# Exploring a nanobody interface, swap by swap

The target is a DUF4873 domain-containing protein from Actinomycetes.

Target sequence: MSDDEEGYTGTAELVFDTETVPVEVELRGFFQPIDGRYHWYGRVAANDQVSALVEAGARAALLRTPTGEARGTLTDPDPWRRYRVDGISTPPFQVG

Starting nanobody, numbered sequentially along the chain: QVQLQESGGGLVQAGGSLRLSCAASGSVSSNDAMGWYRQAPGKQREFVAISLGDRGTAAGSVKGRFTISRDNAKNTVYLQMNSLEPEDTAVYYCNVFKGGESYWGQGTQVTVSA

Predicted structure:
């Protein structure tokens, strides 16, 4: 496993049950030795469609980038309306 | 700025096929999203398909019938529409999502007659 910080910054898609929304994301990930699992997380840049979907009850979506995909949980909007997205195991970006 | 030109719409009988094209002018790369949305009379605009990198994603309602493809050398995205149904009748809009911003074409009408 590389020591380099791994992640992805750029355009992605959030695939919800009824809608797919293009977004900008900044993602990072690391292997957590204590639980033996890969953790990934980041922020979705402010996006009115994402806010509307989460406020209507969406809690998760499939996050697709040019190099991978994974289901993530959407929580904790910051004051700039950027939602946290995170997951465990295979990240939605290539690990190198 | 990105400018978009759709083509390929028209009138077709149910069961038929159409291929939509959308050429983008300006700076668009394979890491920008290009895609298609549609709006039927009296309805909200809905997602149809999107291409990002080497991937394409289609809405569940058109999965298996519509296929998105992309020619990055020409900055052009295509929507192959097969097994068309009257419910597919709508104005189809091309979209580019770049740097957090959406750019839209003017739309092309697709009409599917019974």
């Amino acid at each position: 496993m590389s020591d380099d910080e791994e992640g992805y910054t750029g355009t992605a898609e959030l695939v919800f049950d009824t809608e797919t929304v293009p977004v900008e994301v900044e993602l990072r990930g690391f292997f957590q030795p204590i639980d033996g699992r890969y953790h990934w997380y980041g922020r979705v840049a402010a996006n009115d469609q994402v806010s509307a979907l989460v406020e209507a009850g969406a809690r998760a979506a499939l996050l697709r980038t040019p190099t991978g995909e994974a289901r993530g949980t959407l929580t904790d909007p910051d004051p700039w309306r950027r939602y946290r997205v995170d997951g465990i195991s295979t990240p939605p970006f290539q690990v190198g | 700025q990105v400018q978009l030109q759709e083509s390929g719409g028209g009138l077709v009988q149910a069961g038929g096929s159409l291929r939509l094209s959308c050429a983008a002018s300006g700076s668009v790369s394979s890491n920008d999203a290009m895609g298609w949305y549609r709006q039927a009379p009296g309805k909200q605009r809905e997602f149809v398909a999107i291409s990002l990198g080497d991937r394409g994603t289609a809405a569940g309602s058109v999965k298996g019938r519509f296929t998105i493809s992309r020619d990055n050398a020409k900055n052009t995205v295509y929507l192959q529409m097969n097994s068309l149904e009257p419910e597919d009748t709508a104005v189809y809009y091309c979209n580019v999502f770049k740097g957090g911003e959406s750019y839209w074409g003017q739309g092309t009408q697709v009409t599917v007659s019974a």

All structures and binding outcomes here are computational predictions, and none has been measured.

## 1. p.Ile50Leu and p.Thr57Asn

Both swaps fall in the nanobody's CDR2, where Ile50 rests on the target's Glu13 and Pro22, and Thr57 hydrogen-bonds to its Glu13 and Arg64.

The pair is predicted to be beneficial and becomes the running best. Leu50 keeps the same partners, while Asn57 bonds to the target's Thr20 instead. Nearby, the binder's framework Phe47 gains contact with the target's Glu19, and its Leu52 gains a backbone hydrogen bond to Glu13. The loop may settle more snugly, though neither swap can be credited alone.

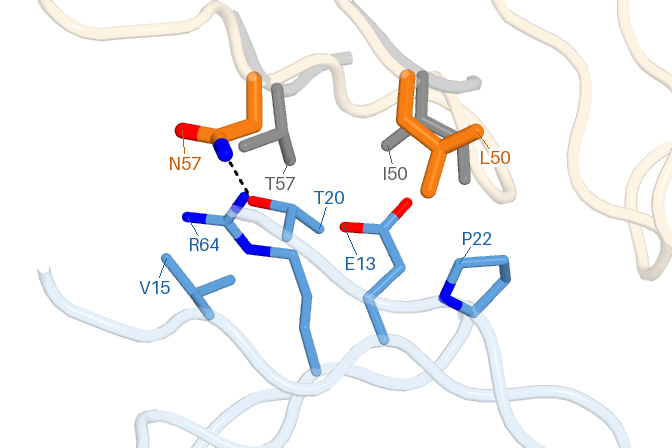
p.Ile50Leu and p.Thr57Asn, with old side chains in gray, new ones in orange, and target residues including Glu13, Thr20, Pro22 and Arg64 in blue. Only one of the repeated predictions is pictured each time, with dashes for its possible hydrogen bonds; the text counts only contacts that most of the models share.

## 2. p.Leu52Ile and p.Gly99Pro

Besides its backbone bond, CDR2's Leu52 covers the target's Thr11, Ala12, Glu13, Thr65 and Pro66. Gly99, in CDR3, only grazes the target's Thr11 and Glu24.

This mutant is predicted to be strongly deleterious, with no reliable binding pose. Isoleucine branches close to the backbone and proline restricts it, so either could disturb a loop.

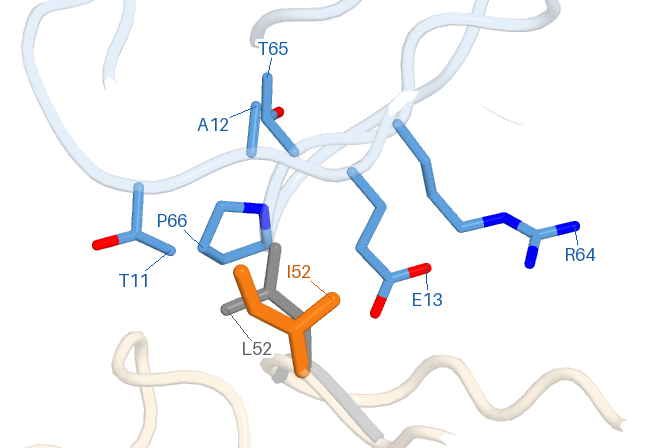
p.Leu52Ile overlaid on the earlier pose, near target Thr11 to Glu13 and Pro66.

## 3. p.Gly100Leu

CDR3's Gly100 makes a backbone hydrogen bond to the target's Glu24.

The predicted effect is severely deleterious, and the model cannot place the nanobody with confidence. That bond may depend on a close approach or a backbone shape that glycine allows.

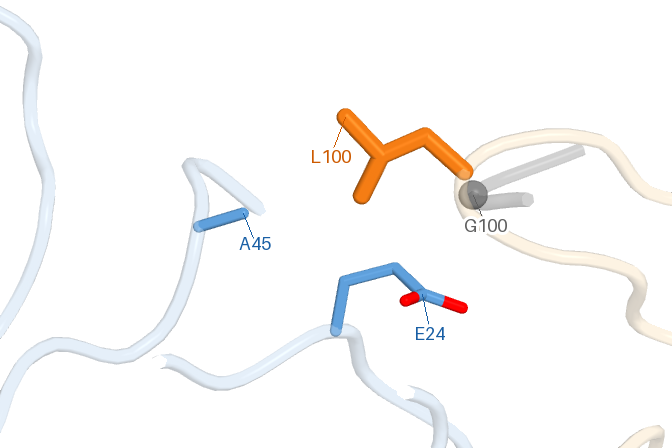
p.Gly100Leu overlaid on the earlier pose, with target Glu24 and Ala45.

## 4. p.Leu52Met

Leu52, which spans the target's Thr11 to Glu13, Thr65 and Pro66, becomes a flexible, unbranched residue.

The swap is predicted to be neutral and is not kept. Methionine preserves every contact, including the backbone bond, suggesting that this patch accepts more than one hydrophobic shape.

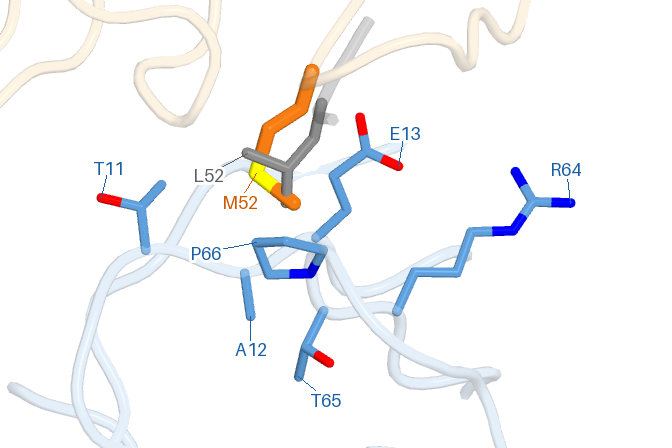
p.Leu52Met beside target Thr11 to Glu13, Thr65 and Pro66.

## 5. p.Leu50Phe and p.Gly100Lys

Leu50 lies against the target's Glu13 and Pro22, while Gly100 bonds to its Glu24.

Together the swaps are predicted to be highly deleterious, leaving no dependable pose. Lysine might have paired with Glu24, but losing glycine could outweigh that, as mutant 3 suggests. Phenylalanine's share cannot be separated.

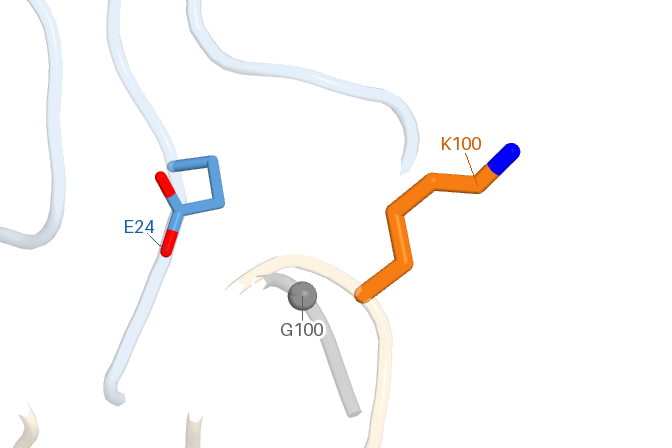
p.Gly100Lys overlaid on the earlier pose, next to target Glu24.

## 6. p.Arg55Gln

CDR2's Arg55 forms a salt bridge with the target's Glu69 and leans on its Arg64, despite their shared positive charge.

Glutamine is predicted to be strongly deleterious, and no convincing complex emerges. The salt bridge probably matters more than any relief from repulsion.

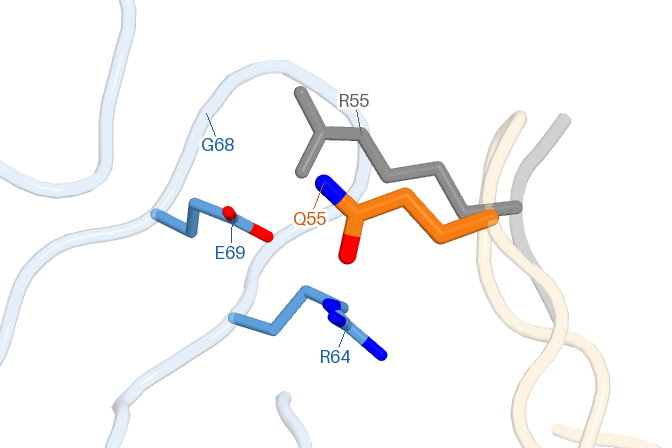
p.Arg55Gln overlaid on the earlier pose, near target Arg64, Gly68 and Glu69.

## 7. p.Arg55Pro

The same arginine, which reaches the target's Arg64 and Glu69, now gives way to a compact ring.

The prediction is sharply deleterious, with the pose uncertain. Like glutamine, proline cannot form the salt bridge, and it may also bend CDR2 out of shape.

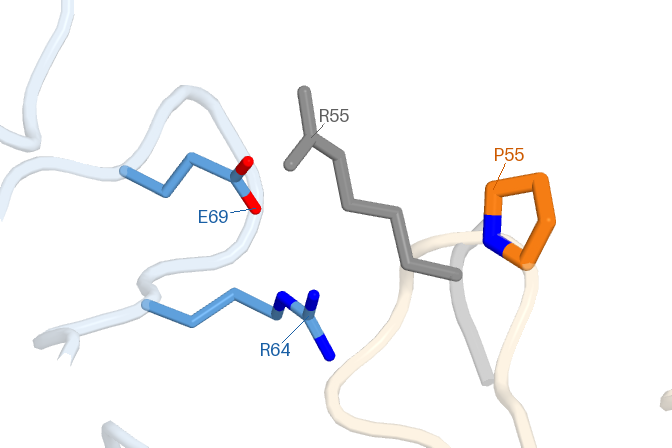
p.Arg55Pro overlaid on the earlier pose, with target Arg64 and Glu69.

## 8. p.Leu50Gly and p.Leu52Ile

These two leucines cover adjoining parts of the target: Glu13 and Pro22 for Leu50, and the patch from Thr11 across to Pro66 for Leu52.

Replacing both is predicted to be very deleterious, and no trustworthy pose remains. Glycine likely leaves a gap, which isoleucine's different shape may compound.

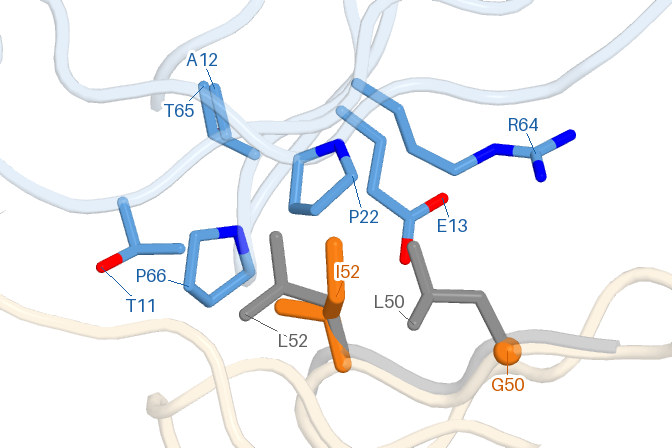
p.Leu50Gly and p.Leu52Ile overlaid on the earlier pose, around target Thr11 to Glu13, Pro22 and Pro66.

## 9. p.Leu52Ile

This time the only change is to Leu52, with its packing on the target's Thr11 to Glu13, Thr65 and Pro66.

Alone, the swap is predicted to be deleterious. Ile52 loses the target's Thr65 and the backbone bond to Glu13. The binder's Phe47 also leaves Glu19, although its Arg55 picks up Pro66. Branching beside the backbone seems to fit poorly here. The drop is smaller than in mutants 2 and 8, so their other swaps probably added harm.

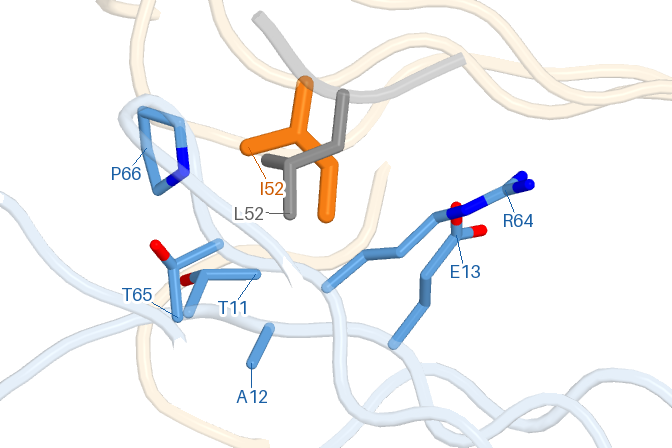
p.Leu52Ile beside target Thr11 to Glu13, Thr65 and Pro66.

## 10. p.Leu52Arg and p.Asp54Trp

Leu52 sits on the patch around the target's Ala12 and Pro66, whereas Asp54, also in CDR2, has no consistent partner.

The combination is predicted to be strongly deleterious and yields no reliable pose. Burying a charge at 52 could be costly, as could tryptophan's bulk at 54.

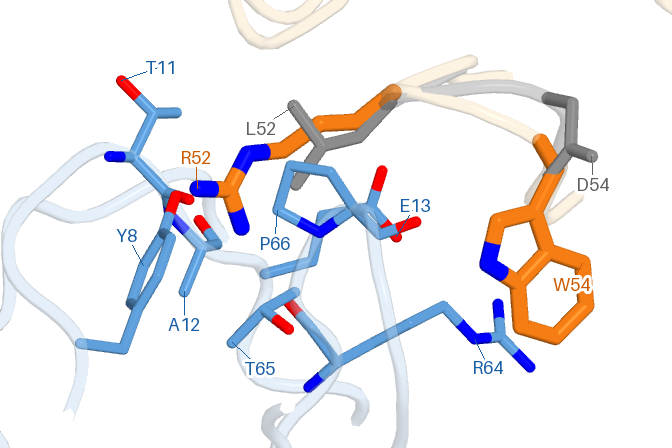
p.Leu52Arg and p.Asp54Trp overlaid on the earlier pose, near target Tyr8, Glu13, Arg64 and Pro66.

## 11. p.Asn31Val and p.Arg55Tyr

CDR1's Asn31 touches the target's Pro66, and Arg55 pairs with its Glu69.

A severely deleterious result is predicted, with no settled placement. Losing the positive charge at 55 fits mutants 6 and 7, while valine's effect remains unknown.

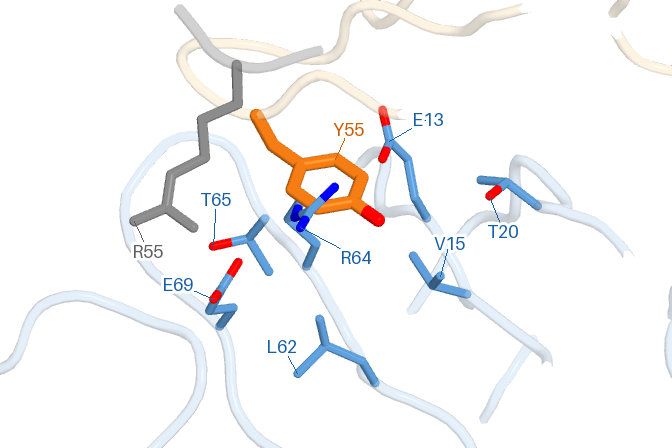
p.Arg55Tyr overlaid on the earlier pose, among target Glu13, Leu62, Arg64 and Glu69.

## 12. p.Gly99Ser

Gly99 just brushes the target's Thr11 and Glu24.

Serine is predicted to be neutral, so the running best stands. It adds a backbone hydrogen bond to Glu24, which perhaps gains little over bonding with water.

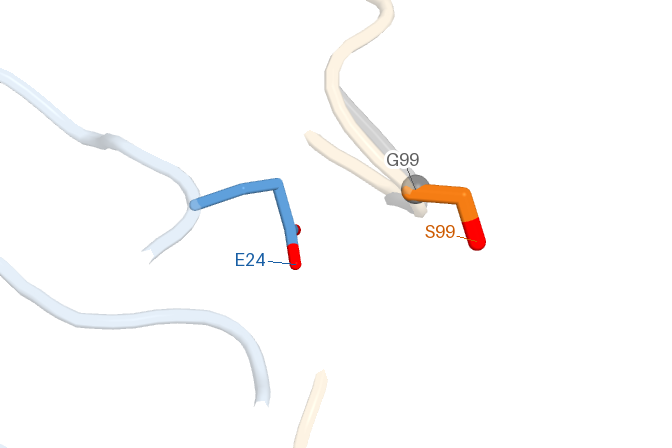
p.Gly99Ser next to target Glu24.

## 13. p.Phe97Trp

CDR3's Phe97 lies across the target's strand residues Thr11, Pro22, Val23 and Glu24.

The larger ring is predicted to be neutral and is not carried forward. Trp97 keeps Pro22 and Val23, loses Thr11 and hydrogen-bonds to Glu24, changes that may cancel out.

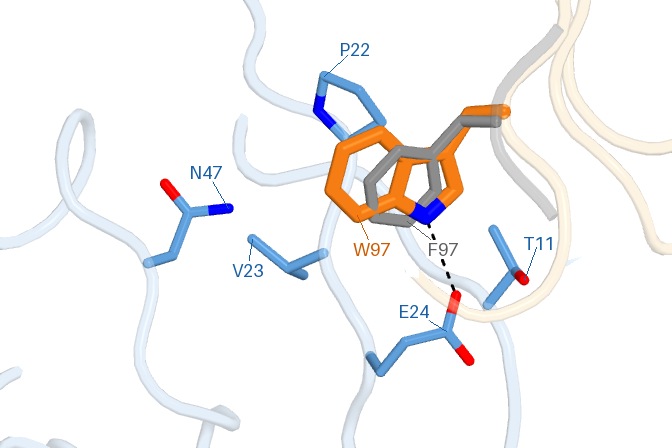
p.Phe97Trp with target Thr11 and Pro22 to Glu24.

## 14. p.Phe97Leu

Phe97, resting on the target's Thr11 and Pro22 to Glu24, becomes a smaller aliphatic residue.

This is predicted to be highly deleterious, and confidence in the pose is lost. Since tryptophan is tolerated, these strands seem to need a broad, flat ring.

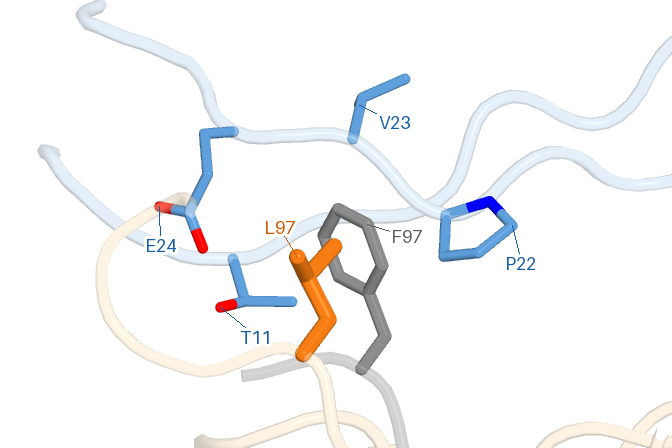
p.Phe97Leu with target Thr11 and Pro22 to Glu24.

## 15. p.Leu50Ala

Leu50, in contact with the target's Glu13 and Pro22, is trimmed to a methyl group.

The swap is predicted to be strongly deleterious, with no credible pose. Alanine is probably too short to fill the space, in line with the glycine in mutant 8.

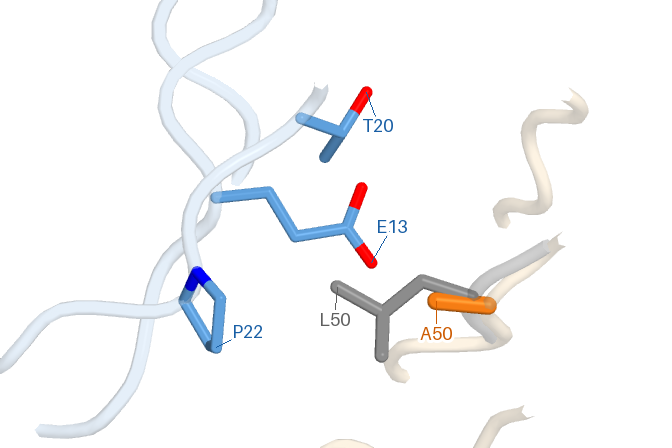
p.Leu50Ala overlaid on the earlier pose, near target Glu13, Thr20 and Pro22.

## 16. p.Ser51Arg

Ser51, in CDR2, makes only glancing contact with the target's Glu13.

Arginine is predicted to be deleterious. It finds no lasting partner, even with that glutamate nearby, and the contacts do not explain the decline.

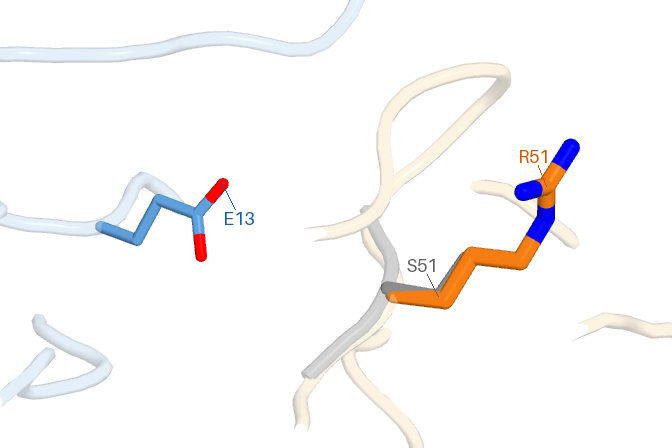
p.Ser51Arg near target Glu13.

## 17. p.Leu52Phe

An aromatic ring replaces Leu52 over the target's Thr11 to Glu13, Thr65 and Pro66.

The swap is predicted to be beneficial and gives a new running best. Phe52 covers the same residues without the backbone bond. The binder's Leu50 shifts from the target's Glu13 to Thr20, and its Asn57 trades Thr20 for hydrogen bonds to Glu13 and Arg64. The ring may fill the patch more fully and reseat the loop.

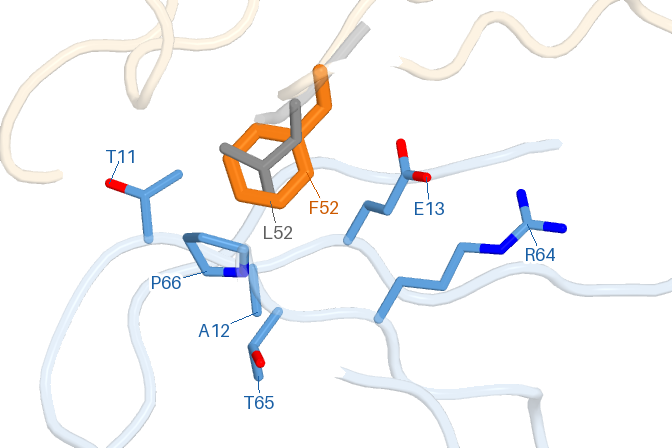
p.Leu52Phe against target Thr11 to Glu13, Thr65 and Pro66.

## What this target wants

The best design overall carries p.Ile50Leu, p.Leu52Phe and p.Thr57Asn. It is predicted to be a large improvement on the start, with a confidently modelled interface.

Final nanobody: QVQLQESGGGLVQAGGSLRLSCAASGSVSSNDAMGWYRQAPGKQREFVALSFGDRGNAAGSVKGRFTISRDNAKNTVYLQMNSLEPEDTAVYYCNVFKGGESYWGQGTQVTVSA

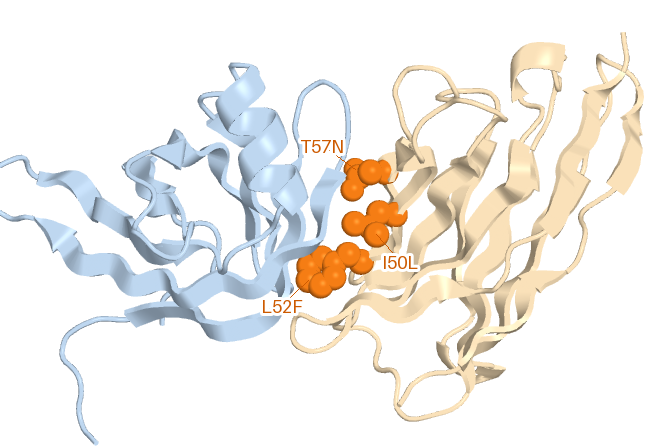
The final complex, with the target in pale blue, the binder in pale orange and the changed side chains as orange spheres.

The predictions favor hydrophobic coverage of the target's strands. Binder position 52 does best with phenylalanine over Thr11 to Glu13, Thr65 and Pro66, ahead of leucine and methionine. Position 50 suits a leucine-sized side chain against Pro22, and 97 needs an aromatic ring over Pro22 and Val23.

Among polar contacts, they favor keeping the binder's Arg55 for the target's Glu69, and its Gly100 for Glu24. Asn57 bonds to the target's Glu13 and Arg64, though that swap is never tested alone. The binder's Asn31 and Phe47 add packing on the target's loops.

The changes to avoid, by these predictions, are shrinking 50 or 97, placing isoleucine at 52 or arginine at 51, removing the charge at 55, and adding a large side chain at 100.